The starting design was an antibody Fv modelled against the strands and neighbouring loops of its target, ubiquitin-related modifier 1.

Target: MSLPVKLEFLTNSCKSGGLDVIFGGERYHKISLESNTDGSPVKLRDLIKYIVDNMIKDEKDINVFLENGTIRPGILTLINDTDWELEGEEEYELEAGDVIAFTSTLHGG

Starting design: VH: EVQLLESGPGLVKPSQTLSLTCTVSGGSDIRDDVLLSWIRQHPGKGLEWIGYIFHGEITEYNPSLKSRVAMSVDTSKNQFSLTLSSVTAADTAVYYCAREVLIYLPEIIWGQGTLVTVSS VL: DIQMTQSPSSLSASVGDRVTIACRASQSISGWLNWYQQKPGKAPKLLIYAASNLQSGVPSRFSGSGSGTDFTLTISSVRPEDFATYFCQQDASSPWTFGQGTKVDIK

Folding the sequences together gives this model.
């Protein structure tokens, strides 16, 4: 069973180039996340892995998105407009139709 | 090339159940990573989203219609269906099915539409 | 429900004119806005997705811009085949909703 999820890759600055640049300039994506084979809930950490494995095409760009194995501190992560820290961060269990937004405050700079 | 075709009765009497089927042809399996929707267009007016079914299991219906709507998928026939119960003249519209693929580049394809008139 | 309001409801243009259609959402939809073209007796055809991304096969004279609540579809130089009705549609939140449409007629 797969989940439909919406992703936003945004920039909080007027500078040219934002987080969307590492995704080919496309800010808004609808994706389908596959269920875990053991039936466990699909979590935000599974989405992060999906993004790294399937959506970041240039390996050097991974460091624009991740630091120390998780989302870079300079990226604001929102789950349905709520800061992910309030929803359990990587442990958040995704639901069909969720909107996950990643906003870079400093990119290309 | 993927094509969608709506089928069902063109005339339905008030209080009856409207049943429509959308057949998907010329392409990929309708089970995988596709969002299958019904939309209707009232005469001389705008478009109204009815709902979707995703992966054959997850449904979302317009709250204004939720109590009267059901959707289902028949993967063996590459078809998905809409039922709308207790119809009135207000349900007269052209009904469209649509398919959105969620894996790669967005692709949204609509059927040609079928007119359903609710009249005594 | 998020209401989508288009302006104008209709307009007349000559071939070669620049046409601009506005769409306003009653609350923020971020960039989750699609533009459709519909000719009489036909299903709507997707032109623009995610506010500004041109669908494959759509001529480059079509463009979209905006985010939040205010969006614009532009046809840089109208051609005879562009005389149609145009709809904006949000897919940010359920229920998905459409604008009332803008009819573009030949002058």

All structures and binding effects described here were computed, not measured. Numbering is sequential along each chain, and binder residues are marked VH or VL.

VH Phe54, His55 and Ile58 gathered around the target's N-terminus. VL Trp32 lay across target Lys6, Glu8, Tyr28, His29 and Lys30, while VH Glu100 and VL Asp91 formed salt bridges with Lys30.

## Step 1

Put simply, VH D32S/I58L/Y104Q made the binder stick more tightly in the prediction. VH Ile58 had rested against target Met1 and Ala96, whereas leucine met Pro4 and Ala96. The other two positions made no lasting contact before or after, and VL Ala92 lost its backbone hydrogen bond to target Lys6. Leucine's shape may have suited this nonpolar patch, but its contribution was not isolated. The variant became the current lead.

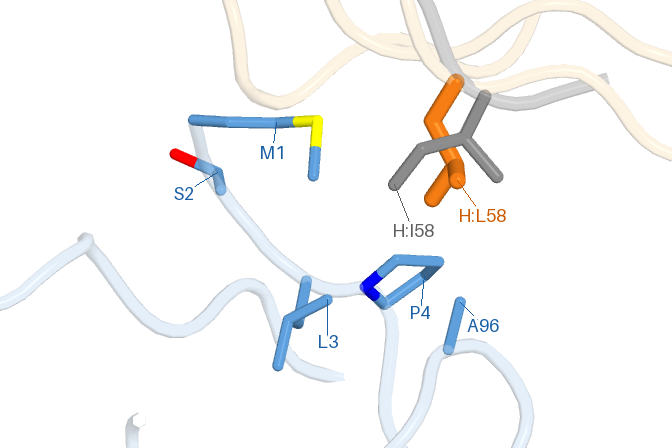
VH I58L, with the old side chain gray, the new one orange, and target Met1, Pro4, Ala96 and their neighbours blue. Each close-up shows one of several predicted models, with close polar atoms joined by dashes; only those that persist from model to model count as bonds in the text.

## Step 2

With VH F54Y and VL W32D/Y49R in place, predicted binding was far weaker than for the current lead, which was kept. VH Phe54 had covered target Ser2, Leu3 and Pro4, while VL Tyr49 had no stable contact in the lead. The variant could not be placed reliably. Exchanging the broad ring of VL Trp32 for a small acid beside target Glu8 was a plausible cause.

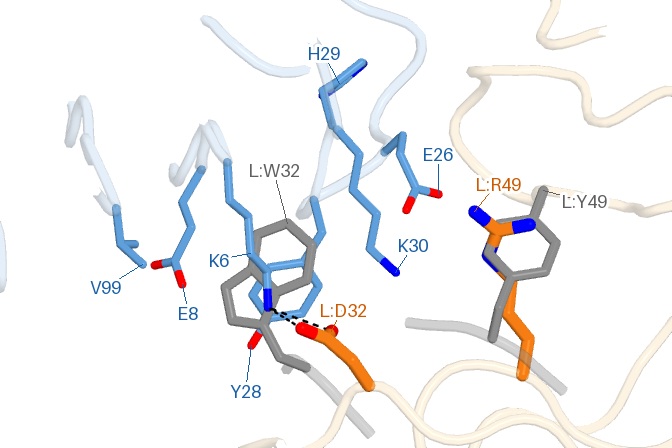
VL W32D/Y49R with target Lys6, Glu8, Glu26, Tyr28 and Lys30.

## Step 3

Next to the current lead, the VL A92R variant was predicted to bind better. Alanine had only grazed target Lys6 and Val99. Arginine lay against Val99 and formed salt bridges with Glu8 and Asp81, and VL Ser30 gained contact with target Tyr28. A long, positive side chain apparently reached acids that alanine could not use. The mutation was carried forward.

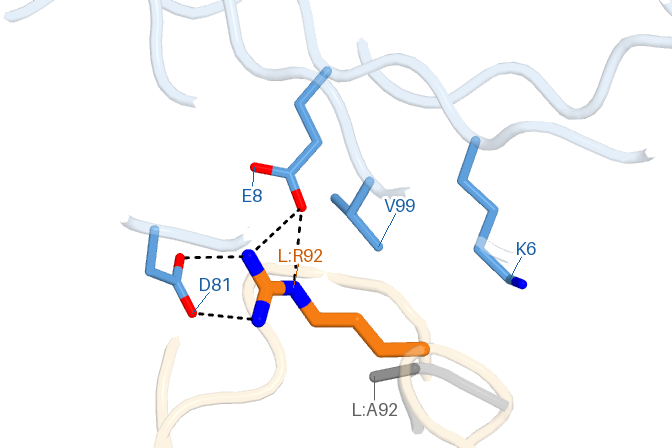
VL A92R with target Lys6, Glu8, Asp81 and Val99.

## Step 4

Binding was computed for VH I30T/H55D with VL W96Y, and the combination helped. VL Tyr96 hydrogen-bonded to target Lys6, where tryptophan had made no lasting contact. VH Asp55 touched target Ser2, whereas histidine had touched Met1, and VH position 30 stayed off the interface. The new tyrosine hydroxyl offered a reasonable explanation, although the effects were not separated. All three mutations entered the current lead.

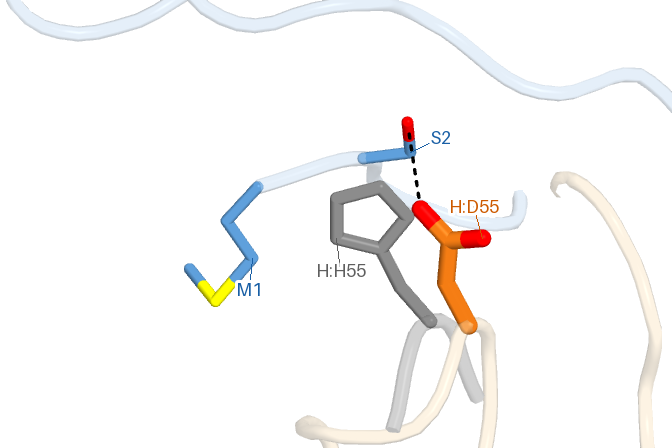
VH H55D with target Met1 and Ser2.

## Step 5

The variant carrying VH D55H/E100W and VL G31S was compared with the current lead, and its predicted binding was far worse. No dependable complex emerged, and it was discarded. VH His55 had been tolerated earlier, so suspicion fell on the other changes. Tryptophan removed the charge paired with target Lys30, and serine added a side chain where the VL Gly31 backbone had bonded to target Tyr28.

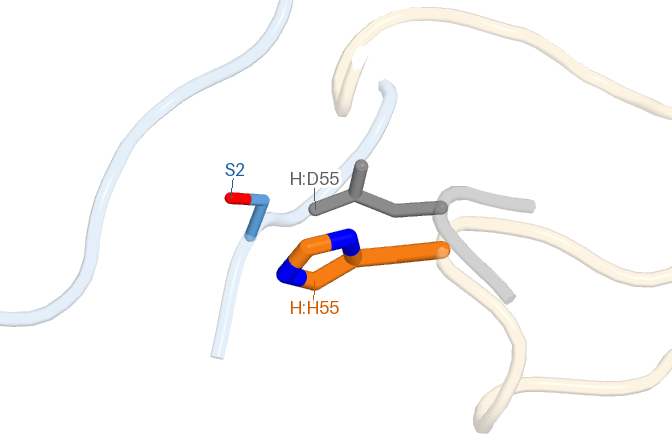
VH D55H with target Ser2.

## Step 6

After VH L102I and VL W32N/N53H, the binder was expected to hold on far more loosely than the current lead, and was dropped. The original residues had supplied VH Leu102's packing against target Pro4 and Lys30, VL Asn53's hydrogen bond to target Glu26, and VL Trp32's wide footprint. The new arrangement was uncertain, but asparagine was probably too small to replace tryptophan.

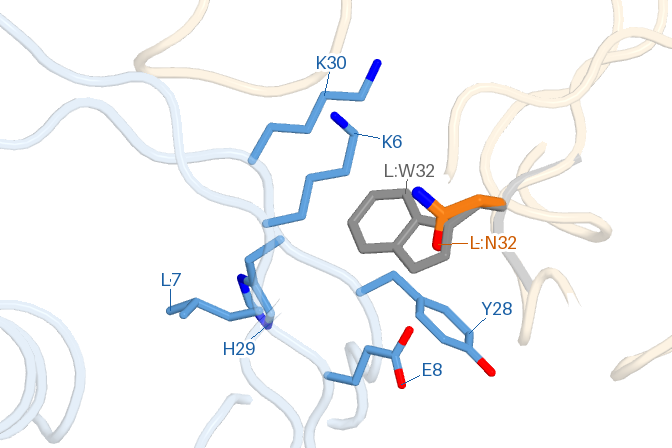
VL W32N, overlaid on the earlier pose, with target Lys6, Glu8, Tyr28 and Lys30.

## Step 7

In short, VH F54N/E57G with VL N53S left predicted binding about as before. VH Asn54 traded aromatic packing for a hydrogen bond to the target's Ser2 backbone. VH position 57 still brushed Met1, and VL Ser53 preserved the bond to Glu26. VH Leu35, Leu58 and Leu102 gained contacts with target Pro4, Met1 and Ile31, respectively, perhaps compensating for the ring. The lead was unchanged.

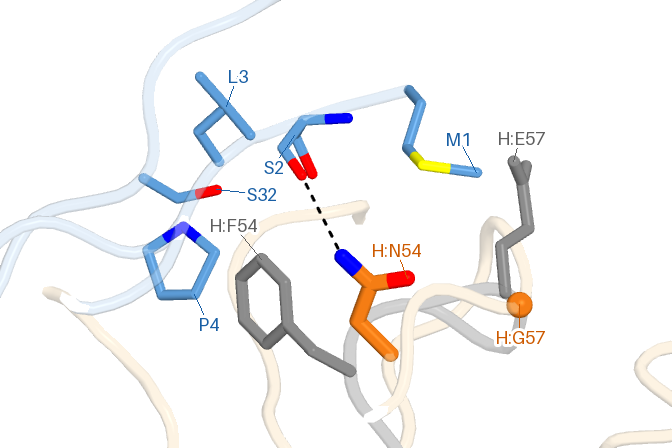
VH F54N/E57G with target Met1, Ser2, Leu3 and Pro4.

## Step 8

With VH E100Y alone, modelled binding was far weaker than for the current lead. The salt bridge to target Lys30 disappeared, and tyrosine found no lasting partner. The binder shifted, separating VH Phe54 from target Leu3 and VH Leu102 from target Pro4. This rejected mutation suggested, consistent with step 5, that the acid helped position the binder in a way a bulky aromatic could not.

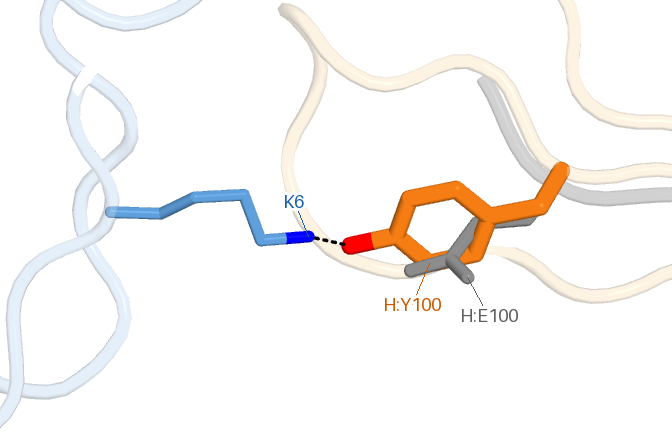
VH E100Y with target Lys6, the earlier binder overlaid on the new pose.

## Step 9

Beside the current lead, the variant with VH F54E and VL S30G/W32H was predicted to bind far worse. It had no reliable placement and was set aside. VL Ser30 and Trp32 had both hydrogen-bonded to target Glu8 and touched Tyr28. Glycine and the smaller histidine ring probably left that surface poorly covered, though charging VH position 54 could also have hurt.

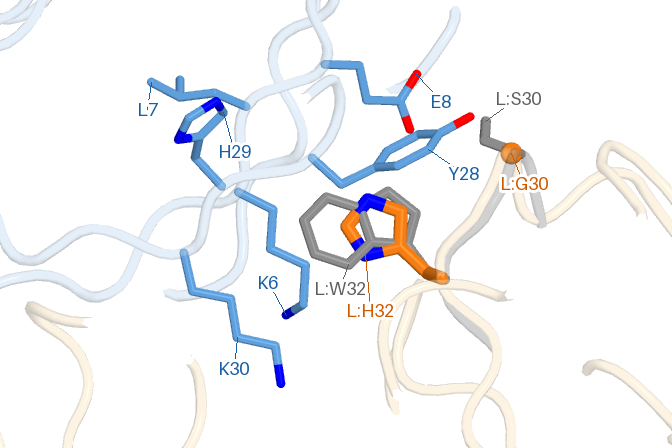
VL S30G/W32H, overlaid on the earlier pose, with target Lys6, Glu8 and Tyr28.

## Step 10

Binding was computed for VH I103R, which hurt it greatly and was not kept. Isoleucine had made no persistent target contact, and the mutant complex was too uncertain to interpret, so contacts did not explain the loss. The isoleucine may have supported the loop carrying VH Glu100 and Leu102.

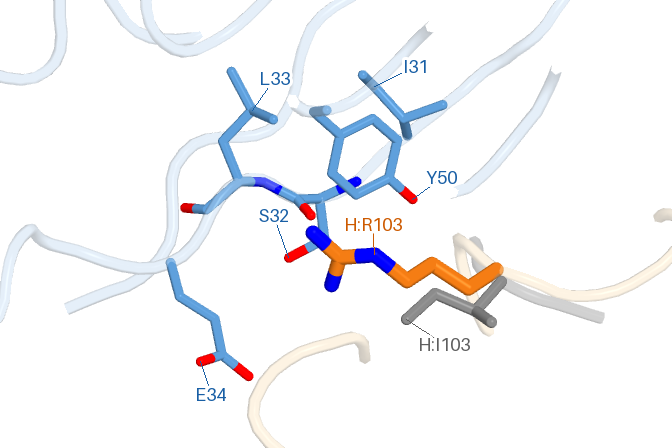
VH I103R, overlaid on the earlier pose, with target Ile31, Leu33, Glu34 and Tyr50.

## Step 11

The VH F54N variant was compared with the current lead, and its predicted binding was roughly equivalent. Packing against target Ser2, Leu3 and Pro4 again gave way to a hydrogen bond with the Ser2 backbone. VH Leu35 and Leu58 picked up target Pro4 and Met1, and VH Ser32 bonded to target Glu34. The ring thus appeared replaceable, although the lead retained it.

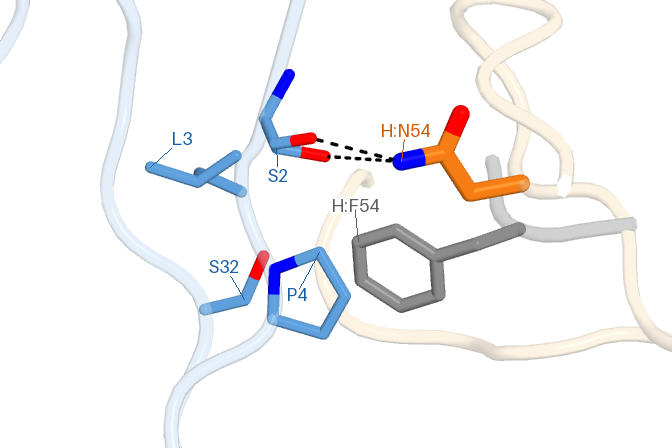
VH F54N with target Ser2, Leu3, Pro4 and Ser32.

## Step 12

After VH D55E/I103V and VL W32K, the modelled binder held on far more loosely than the current lead, without a trustworthy orientation, and was rejected. Both VH mutations were conservative, whereas the VL mutation replaced an aromatic surface with a positive charge near target Lys6 and Lys30. Every replacement of VL Trp32 had accompanied a large loss, though none was tested alone.

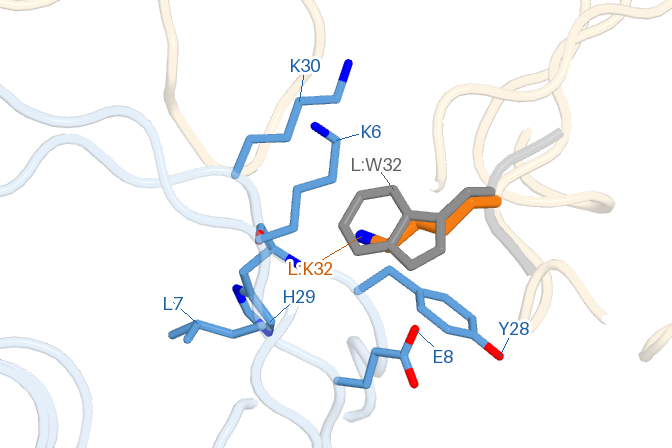
VL W32K, overlaid on the earlier pose, with target Lys6, Glu8, Tyr28 and Lys30.

## Step 13

Put simply, VH D55Y/L102Y with VL N53D left the predicted grip about the same. VH Tyr55 reached target Met1 as well as Ser2, and VH Tyr102 added Ile31 to Pro4 and Lys30. However, VL Asp53 replaced a hydrogen bond to target Glu26 with a nearby like charge. Extra packing and repulsion may have cancelled, and the lead stood.

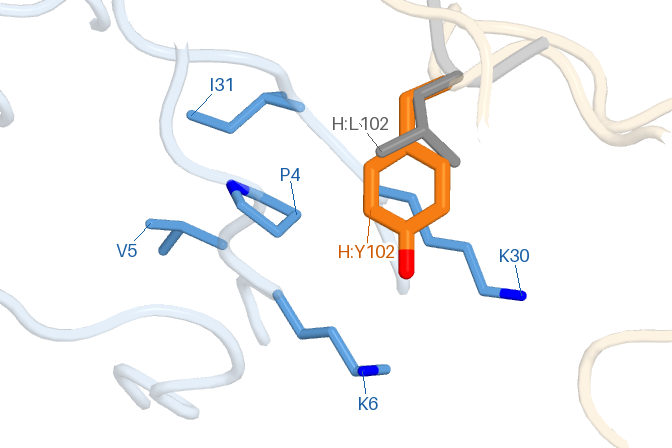
VH L102Y with target Pro4, Lys30 and Ile31.

## Step 14

With VH L58I and VL N53R/D91Y in place, computed binding was far weaker than for the current lead. The variant could not be positioned with confidence and was discarded. VH Ile58 had been accommodated at the start, so losing VL Asp91's salt bridge to target Lys30 seemed a likelier cause. An effect of VL Arg53 could not be excluded.

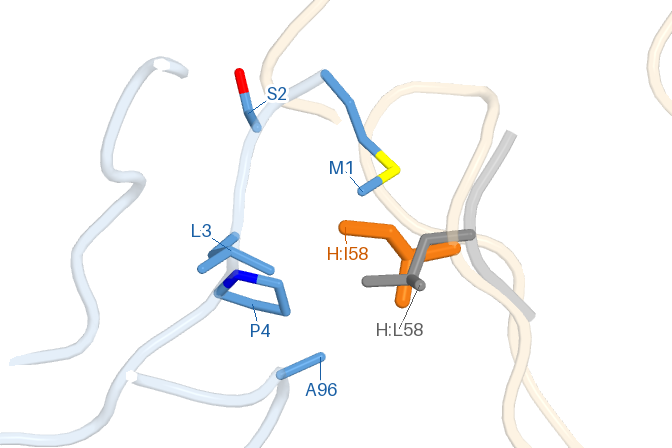
VH L58I, overlaid on the earlier pose, with target Met1, Pro4 and Ala96.

## Step 15

Next to the current lead, the variant with VH E57A/L58D and VL R92L was predicted to bind worse. VL Leu92 lost the salt bridges to target Glu8 and Asp81, and VH Asp58 gave up the nonpolar contacts with Pro4 and Ala96. Gains elsewhere, including VH Ala57 against target Met1 and a hydrogen bond from VL Tyr49 to target Glu26, apparently fell short. The lead remained.

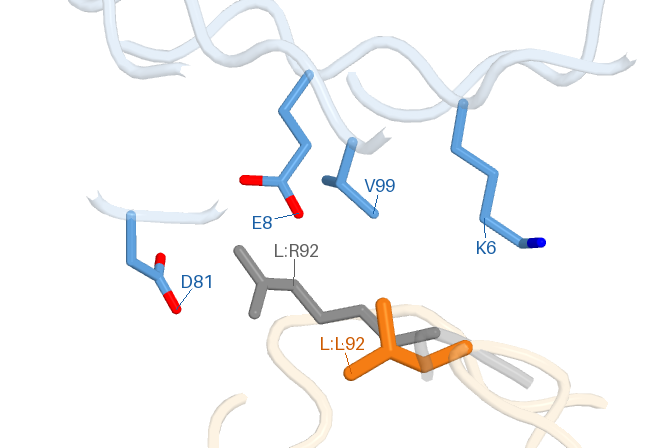
VL R92L with target Lys6, Glu8, Asp81 and Val99.

## Step 16

Binding was computed for VL S94T, which neither helped nor hurt appreciably. Neither side chain engaged the target consistently, as suited a neutral result, although VL Asp91 gained a backbone hydrogen bond to target Lys6. The mutation was not adopted.

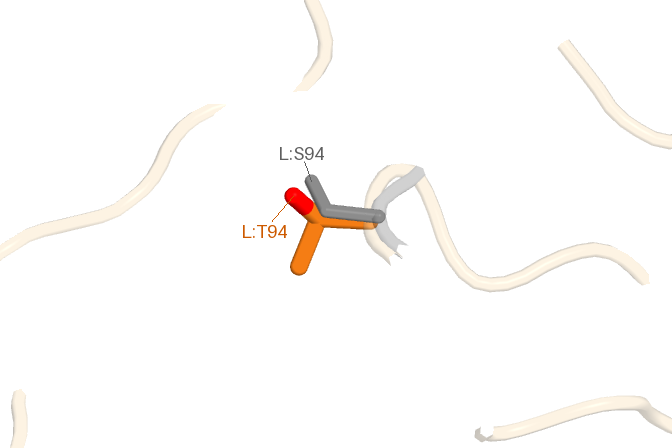
VL S94T, with no target residue near enough to be drawn.

## What the predictions favored

The best design was the lead from step 4, carrying VH I30T/D32S/H55D/I58L/Y104Q and VL A92R/W96Y. It was predicted to bind far better than the start, with a confidently modelled interface.

Final design: VH: EVQLLESGPGLVKPSQTLSLTCTVSGGSDTRSDVLLSWIRQHPGKGLEWIGYIFDGELTEYNPSLKSRVAMSVDTSKNQFSLTLSSVTAADTAVYYCAREVLIQLPEIIWGQGTLVTVSS VL: DIQMTQSPSSLSASVGDRVTIACRASQSISGWLNWYQQKPGKAPKLLIYAASNLQSGVPSRFSGSGSGTDFTLTISSVRPEDFATYFCQQDRSSPYTFGQGTKVDIK

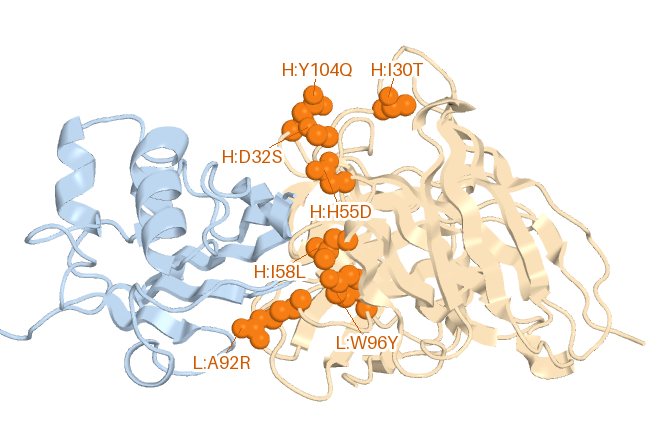
The whole final complex, with the target pale blue, the binder pale orange and the mutated side chains as orange spheres.

The predictions favored a broad aromatic contact surrounded by complementary charges: tryptophan at VL 32 across the target's strands, acids at VH 100 and VL 91 facing target Lys30, and arginine at VL 92 reaching target Glu8 and Asp81. Single mutations supported VH Glu100 and VL Arg92 directly. Evidence for the others came from combinations, as did that for leucine at VH 58 against target Pro4 and Ala96, and tyrosine at VL 96 bonding to target Lys6.

There was more freedom at VH 54, which accepted asparagine, and apparently at VH 55 and 102, which accepted tyrosine. The predictions disfavored smaller or charged replacements for VL Trp32, aromatics in place of the acids around target Lys30, and arginine at VH 103, even though that position had made no lasting contact with the target.